Target, a DUF3806 domain-containing protein from Burkholderiaceae: MREETDQQQNDLLNGNERDFVRAVRDSIVNANPELGADPALLDRLASAYDEAKRIGLSEDGLLVKFLYLEMEVPGFYRQPVISTWLEKPGAPTDGRFKDLLDVLRKKTEDGRGDR

Starting antibody Fv, numbered sequentially along each chain: VH: EVQLQQSGAELVKPGASVKLSCTASGFSITKGAIHWVKQRPEKGLEWIGRIFAVIGIAKYDPKFQDKATITADTSSNTAYLQLSSLTSEDTAVYYCAGFTKQGLAYWGQGTTLTVSS VL: DIQMTQSPASLSASVGETVTITCRASGNVNKFLAWYQQKQGKSPQLLVYNANNLADGVPSRFSGSGSGTQYSLKINSLQPEDFGSYYCQHYYSLPFTFGGGTKLEIK

Co-folded model of the target and the binder:
């Protein structure tokens, strides 16, 4: 397979996903205008999106929350405790991510832990 | 028409806690961030923190991190500021404000908190 | 943390004069800076965002300028309704701190 053909096919195959990530990025920048000048933001969100899909996160609403969490807690999904939690066999990833969000919210409400 | 309506004035004793509310109308609090700002009598504005209601995670100025807890309830379109272990230094007007790409464009009317024995 | 040093703390001027208020940031805020007006007993109102953009409905006699660590709000041809307090705020990095304020009084 030639690089030219792979590039064209990859662009077509990822079109809807790129649009989704950009739409979330634009929403984030609306509330954090300083991030509009950060050239790495779109790449960070795209990497987080790819990881979310790889581990089986499927609901669009949870994908949005995953990207917002990447904005607020950069690299959260690469922390070993979190990646182990999200990838545990025996339950859907959507449910494990909801549980993670509930834990994070509760820690914020009960007494601010360092992130 | 975008509005932020804050809860009424509070008079509380030292050592207590209080929870102030900020209800949005004309927009969803999930579409941006809600910020909280403190203004002591005859003093300037101090940024307390902000919340993204979509994920329920807040961040704070370090000097408020042990004093303030910011939460949101998306079903009621309301953000909250809880202040704990109140002292006279917490006597102030507290504003909520909506942050957009145009800065803090929408402000609530403010809630006066008085901490008195 | 980036601190905002606003000057002057107070300023007296007459209707029709031109005044300038300045903010200095302790680190680069890259034009992520807003100016607010607060009249006595009222909530703050946004005047300028991103250093030099007027918020909707703000008269053109207001203008913002600056870059890096130095920013200014200029008010041409002061009107009676312009007297009050003015605050800068950066939003480049957390925390989003305010300047100490400038009280603009009628001479």
């Amino acid at each position: 397979m030639r690089e030219e053909t792979d590039q064209q096919q990859n662009d077509l195959l990822n079109g809807n996903e790129r649009d989704f990530v950009r739409a979330v990025r634009d929403s984030i920048v609306n509330a954090n205008p300083e991030l509009g000048a950060d050239p790495a933001l779109l790449d960070r969100l795209a990497s987080a999106y790819d990881e979310a899909k790889r581990i089986g996160l499927s609901e669009d609403g949870l994908l949005v929350k995953f990207l917002y969490l990447e904005m607020e807690v950069p690299g959260f999904y690469r922390q070993p405790v979190i990646s182990t939690w999200l990838e545990k066999p025996g339950a859907p990833t959507d449910g494990r991510f909801k549980d993670l969000l509930d834990v994070l919210r509760k820690k914020t409400e009960d007494g601010r832990g360092d992130r | 028409e975008v509005q932020l309506q804050q809860s009424g004035a509070e008079l509380v004793k030292p050592g207590a806690s209080v929870k102030l509310s900020c209800t949005a109308s004309g927009f969803s609090i999930t579409k941006g961030a809600i910020h909280w700002v403190k203004q002591r009598p005859e003093k300037g504005l101090e940024w307390i923190g902000r919340i993204f209601a979509v994920i329920g995670i807040a961040k704070y100025d370090p000097k408020f991190q042990d004093k303030a807890t910011i939460t949101a309830d998306t079903s009621s379109n309301t953000a909250y500021l809880q202040l704990s272990s109140l002292t006279s230094e917490d006597t102030a007007v507290y504003y909520c404000a909506g942050f957009t790409k145009q800065g803090l464009a929408y402000w609530g009317q403010g809630t006066t908190l008085t901490v008195s024995s | 943390d980036i601190q905002m040093t606003q000057s002057p703390a107070s300023l007296s001027a007459s209707v029709g004069e031109t005044v300038t208020i300045t903010c200095r940031a302790s680190g680069n805020v890259n034009k992520f800076l807003a100016w607010y007006q607060q009249k006595q007993g009222k909530s703050p109102q946004l005047l300028v965002y991103n250093a030099n953009n007027l918020a909707d409905g703000v008269p053109s006699r207001f203008s913002g300028s600056g870059s890096g660590t130095q920013y200014s709000l200029k008010i041409n041809s002061l009107q009676p309704e312009d007297f009050g307090s003015y605050y800068c705020q950066h939003y480049y990095s957390l925390p989003f701190t305010f300047g100490g304020g400038t009280k603009l009084e009628i001479k």

All structures and binding outcomes here were predicted by computation, and none was measured in an experiment.

## Mutant 1

Heavy Arg50Leu/light Tyr91Arg replaced an arginine that hydrogen-bonded to target Asn32 and formed a salt bridge with Glu72, and a tyrosine that lay against target Pro33. The pair was predicted to impair binding severely relative to the starting design, which remained the baseline. No reliable bound pose emerged. Leucine could preserve neither polar bond, and a charge probably suited the nonpolar proline ring poorly.

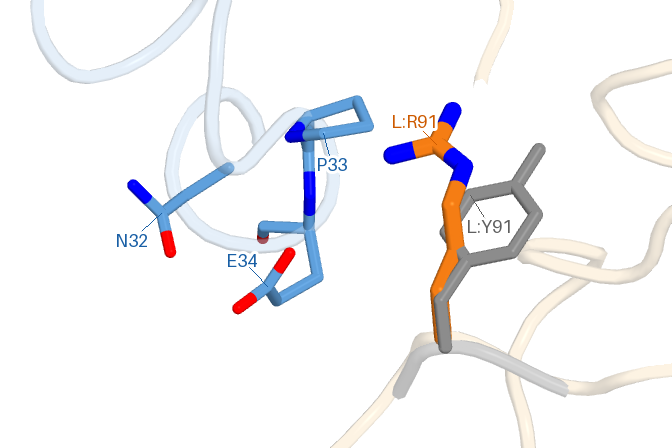
Light Tyr91Arg is overlaid on the baseline pose, with the old side chain gray, the new one orange, and target Asn32, Pro33 and Glu34 blue. In every panel, a dashed line is a polar contact in that particular model; the description keeps to bonds found in a majority of the models.

## Mutant 2

Heavy Gly56Arg/Thr100Asn changed two peripheral residues: the glycine grazed target Arg105, and the threonine grazed target Asn30 and Pro33. Predicted binding was greatly impaired, and the antibody could not be placed with confidence. Crowding or charge repulsion near Arg105 was a plausible cause, although the asparagine may have contributed.

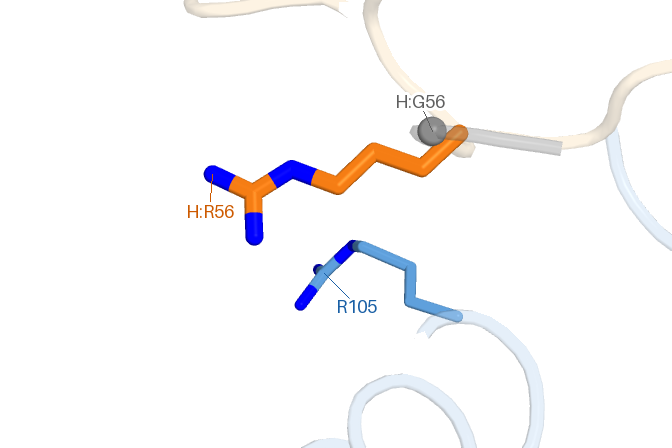
Heavy Gly56Arg is overlaid on the baseline pose beside target Arg105.

## Mutant 3

Heavy Phe52Tyr/light Tyr91Val added a hydroxyl to the CDR-H2 ring lying among target Ala31, Asn32, Tyr68, Met71 and Glu72, and shortened the light residue against target Pro33. This was predicted to impair binding. Heavy Tyr52 hydrogen-bonded to Asn32, light Val91 still met Pro33, and light Tyr92 gained contact with target Glu34, so the contacts did not explain the decline.

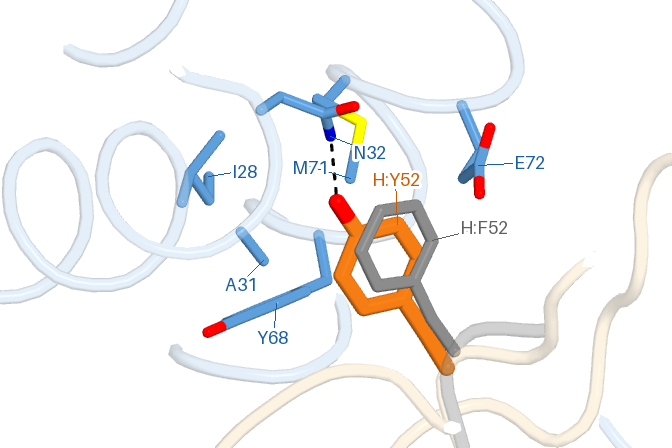
Heavy Phe52Tyr is shown among target Ala31, Asn32, Tyr68, Met71 and Glu72.

## Mutant 4

Heavy Ala33Val/light Tyr91Met enlarged an alanine that brushed target Ala31 and put a flexible chain in place of the ring on target Pro33. The mutations were predicted to impair binding sharply. With no dependable pose, the cause was uncertain: valine may have lacked room, or methionine may have covered the proline less well than a flat ring.

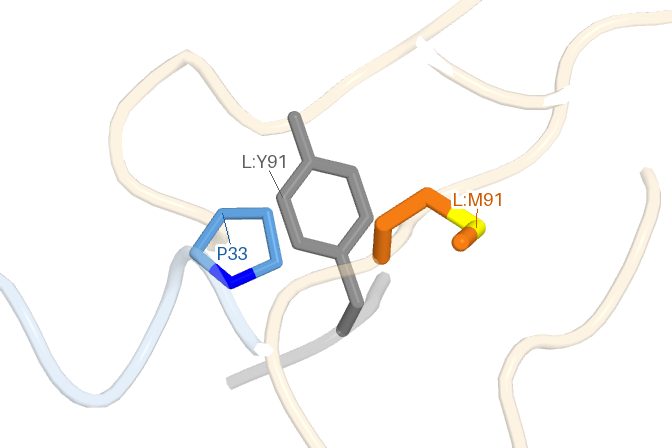
Light Tyr91Met is shown beside target Pro33.

## Mutant 5

Heavy Ala33Pro/light Tyr91Ser altered the same neighbors of target Ala31 and Pro33. Modeled binding was again badly impaired, with no convincing complex. Proline could have strained the CDR-H1 backbone, while serine offered little surface to replace the tyrosine ring.

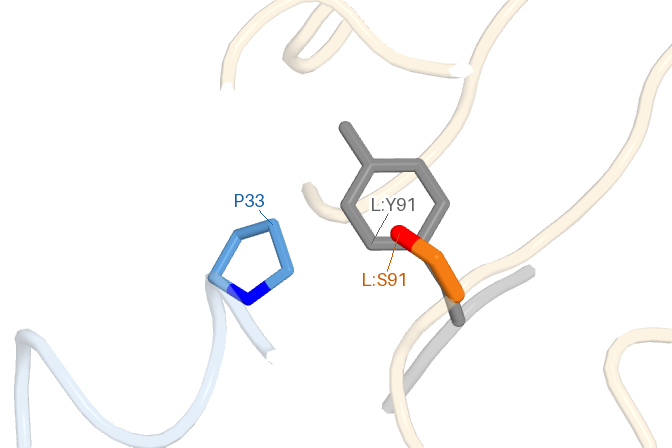
Light Tyr91Ser is shown with target Pro33.

## Mutant 6

In heavy Ile55Tyr/Lys101Asn, the original isoleucine nestled among target Lys65, Tyr68, Leu69 and Glu72, its backbone hydrogen-bonded to Arg105. The lysine rested on target Asn30, and their backbones shared a hydrogen bond. A large impairment of binding was predicted, and the pose was unresolved. Tyrosine was perhaps too bulky against this helix, though its effect could not be separated from that of shortening the lysine.

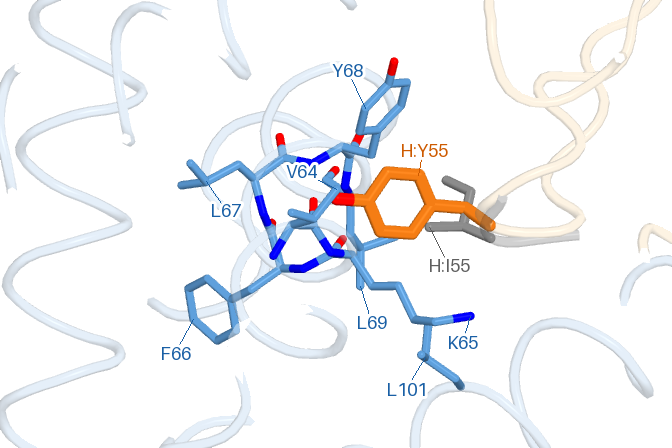
Heavy Ile55Tyr is overlaid on the baseline pose near target Lys65, Tyr68, Leu69 and Leu101.

## Mutant 7

Heavy Ile55Gln/light Tyr91Met exchanged the isoleucine against target Tyr68 and Leu69 for an amide and removed the ring over target Pro33. Together they were predicted to impair binding strongly. No trustworthy pose was found, but burying a polar amide on a largely hydrophobic patch would likely have been costly, on top of any penalty for losing the ring.

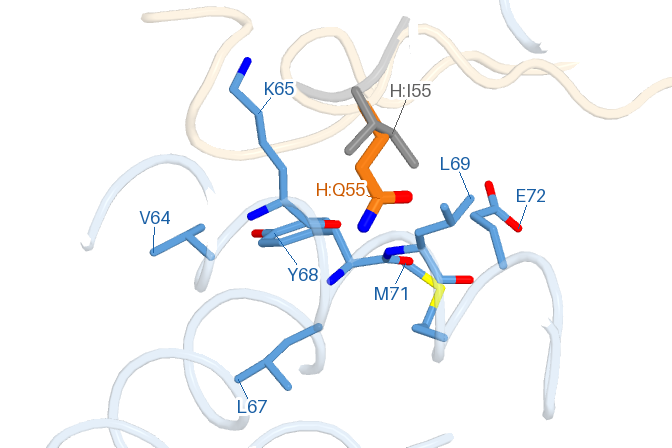
Heavy Ile55Gln is overlaid on the baseline pose near target Lys65, Tyr68, Leu69 and Glu72.

## Mutant 8

Heavy Arg50Ser/Ile57Phe removed the arginine bonded to target Asn32 and Glu72 and enlarged the isoleucine against target Leu104 and Arg105. Predicted binding was severely impaired, leaving the starting design as the baseline. The antibody's placement was uncertain. As in mutant 1, losing the salt bridge was a likely cause, and phenylalanine may also have been hard to accommodate.

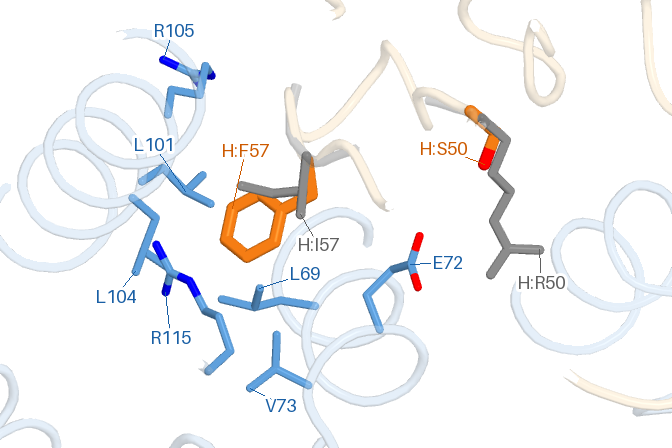
Heavy Arg50Ser/Ile57Phe is overlaid on the baseline pose with target Leu69, Glu72, Leu104 and Arg105.

## Mutant 9

Heavy Ala33Gly/Phe52Val trimmed the alanine near target Ala31 and the ring that spanned target Ala31, Asn32, Tyr68, Met71 and Glu72. The pair was predicted to improve binding greatly, and both mutations entered the baseline.

Heavy Gly33 still skimmed Ala31, while Val52 kept only Tyr68 and Met71. The hydrogen bonds from heavy Arg50 to target Asn32 and from the heavy Gln65 backbone to target Arg112 disappeared. These losses did not explain the gain. Smaller side chains may have eased crowding against the target helices, but neither mutation was tested alone.

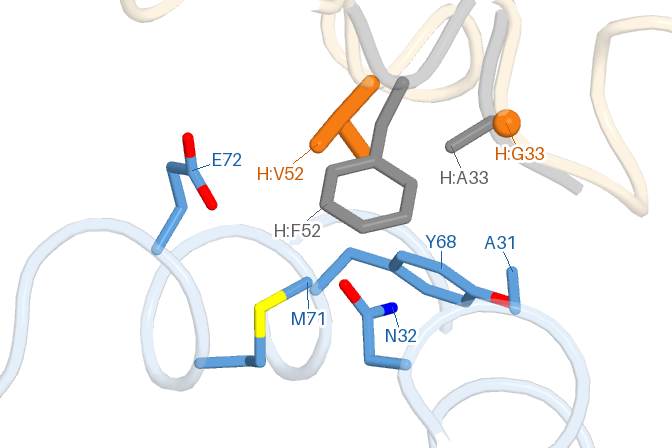
Heavy Ala33Gly/Phe52Val is shown with target Ala31, Asn32, Tyr68, Met71 and Glu72.

## Mutant 10

Heavy Val52Leu/Phe99Trp enlarged both the valine on target Tyr68 and Met71 and the CDR-H3 ring on target Ala31 and Pro33. Against the new baseline, this was predicted to impair binding substantially. Heavy Leu52 only grazed target Asn32, Met71 and Glu72, while Trp99 kept the old ring's partners. Heavy Ile57 reached Glu72, and heavy Gln65 regained its bond to target Arg112. The added bulk probably spoiled the fit against Tyr68 and Met71.

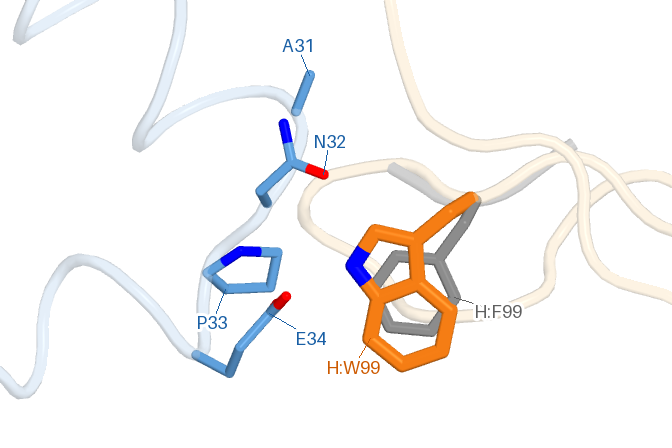
Heavy Phe99Trp is shown with target Ala31, Asn32, Pro33 and Glu34.

## Mutant 11

Heavy Gly56Trp/light Phe96Tyr changed residues in glancing contact with target Arg105 and Glu34, respectively. Computed binding was greatly impaired.

The tryptophan lay against target Leu101, Arg105 and Thr108, with a backbone hydrogen bond to Thr108. The tyrosine met target Pro33 and hydrogen-bonded to Glu34, and heavy Val54 and Ile57 also gained contacts. However, heavy Val52, Ile55 and Thr69 lost their packing with target Met71, Leu101 and Glu109, respectively. The new interactions seemed to displace more valuable ones.

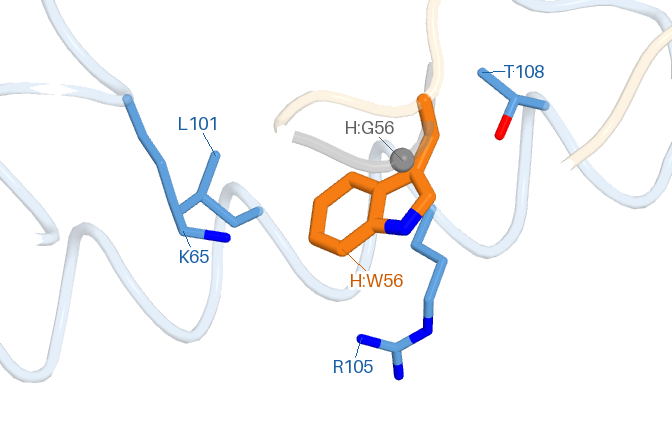
Heavy Gly56Trp is shown with target Lys65, Leu101, Arg105 and Thr108.

## Mutant 12

Heavy Lys59Asn/light Tyr91Ile replaced a lysine that held target Glu72 through packing, a salt bridge and a hydrogen bond to its backbone, along with the tyrosine on target Pro33. The pair was predicted to impair binding severely and gave no reliable pose. Asparagine, shorter and uncharged, probably could not engage Glu72 in the same way, though the lost ring may also have mattered.

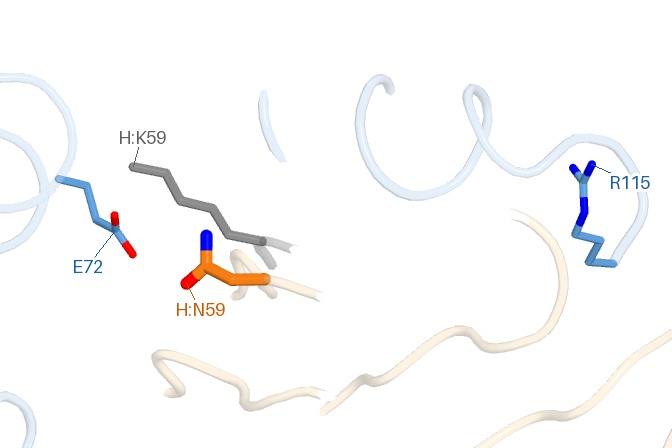
Heavy Lys59Asn is shown with target Glu72 and Arg115.

## Mutant 13

Light Tyr91Arg/Phe96Glu put charges in place of the CDR-L3 rings that covered target Pro33 and brushed Glu34. Predicted binding was sharply impaired. The arginine only skimmed target Ala31, Pro33 and Glu34, and the glutamate made no consistent contact. Lost nonpolar packing, perhaps with repulsion from Glu34, was the likely reason.

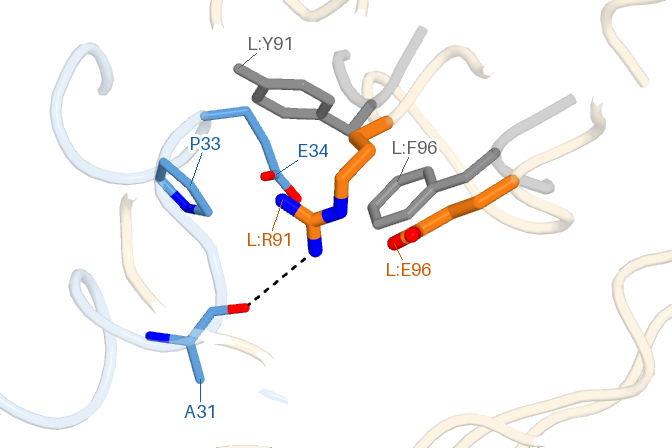
Light Tyr91Arg/Phe96Glu is shown with target Ala31, Pro33 and Glu34.

## Mutant 14

Heavy Gly32Ile/Phe99Leu added a side chain where glycine grazed target Ala31 and replaced the ring on target Ala31 and Pro33 with a smaller aliphatic group. This was predicted to improve binding, and both mutations joined the baseline.

Heavy Ile32 still only brushed Ala31, and Leu99 kept Pro33. Light Phe96 settled against target Glu34, while heavy Lys101 lost its backbone hydrogen bond to target Asn30. Leucine may have let the light chain fit more closely, or isoleucine may have steadied CDR-H1.

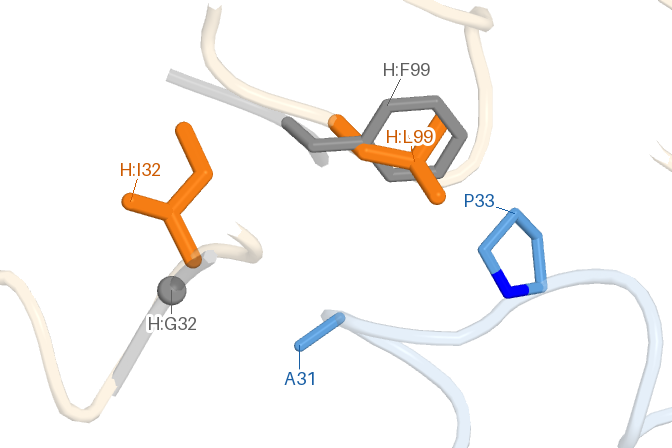
Heavy Gly32Ile/Phe99Leu is shown with target Ala31 and Pro33.

## Mutant 15

Heavy Ile57Val/Leu99Arg shortened the isoleucine on target Leu104 and swapped the leucine on target Pro33 for a charged residue. The mutations were predicted to impair binding strongly and were not kept. Heavy Val57 met target Glu72 instead of Leu104. Heavy Arg99 retained Pro33 and formed a salt bridge with target Glu34, but light Phe32 lost target Ala37 and light Phe96 lost Glu34. The salt bridge apparently did not make up for the lost packing.

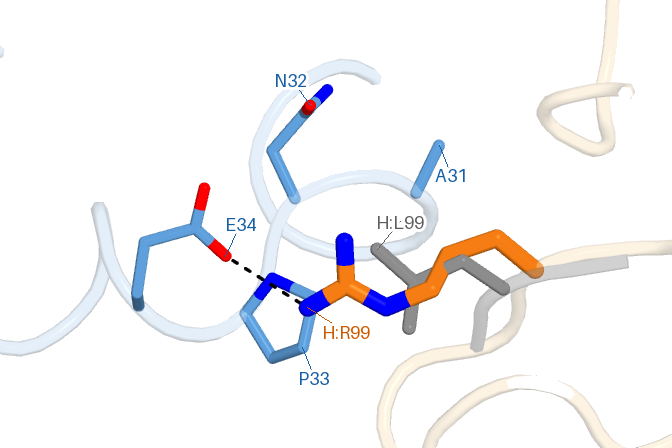
Heavy Leu99Arg is shown with target Ala31, Asn32, Pro33 and Glu34.

## Final design and target preferences

The best design was mutant 14, carrying heavy Gly32Ile/Ala33Gly/Phe52Val/Phe99Leu, and it was predicted to bind far better than the start.

Final sequence: VH: EVQLQQSGAELVKPGASVKLSCTASGFSITKIGIHWVKQRPEKGLEWIGRIVAVIGIAKYDPKFQDKATITADTSSNTAYLQLSSLTSEDTAVYYCAGLTKQGLAYWGQGTTLTVSS VL: DIQMTQSPASLSASVGETVTITCRASGNVNKFLAWYQQKQGKSPQLLVYNANNLADGVPSRFSGSGSGTQYSLKINSLQPEDFGSYYCQHYYSLPFTFGGGTKLEIK

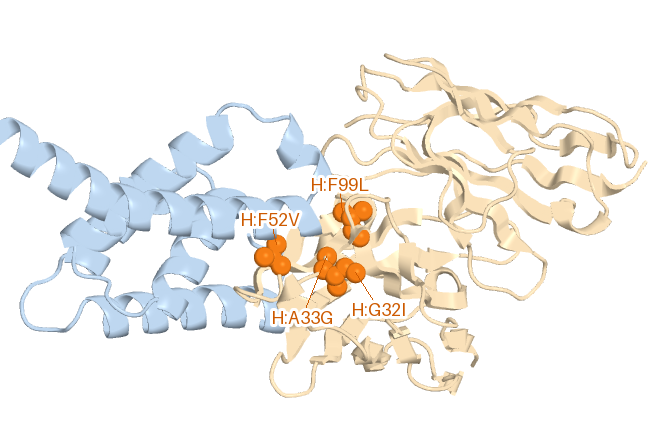
The final complex is shown with the target pale blue, the antibody pale orange, and side chains that differ from the start as orange spheres.

The predictions favored compact hydrophobic residues in CDR-H2, with heavy Val52, Val54, Ile55 and Ile57 covering target Lys65, Tyr68, Leu69, Met71, Leu101 and Leu104. They also favored keeping the positive heavy Arg50 and Lys59 beside target Glu72. Around target Pro33, Glu34 and Ala37, the preferred set was heavy Leu99 with the aromatic light Phe32, Tyr91 and Phe96. Heavy Lys101 added packing at target Val29 and Asn30, as did heavy framework Thr69 and Thr71 at target Glu109.

Because mutations came in pairs, each positional preference remained an inference. The predictions argued against larger residues at heavy 33, 52 and 56, a bulky or polar replacement for heavy Ile55, new charges near target Pro33, and every tested substitute for light Tyr91. They favored preserving close nonpolar packing over adding hydrogen bonds or salt bridges at its expense.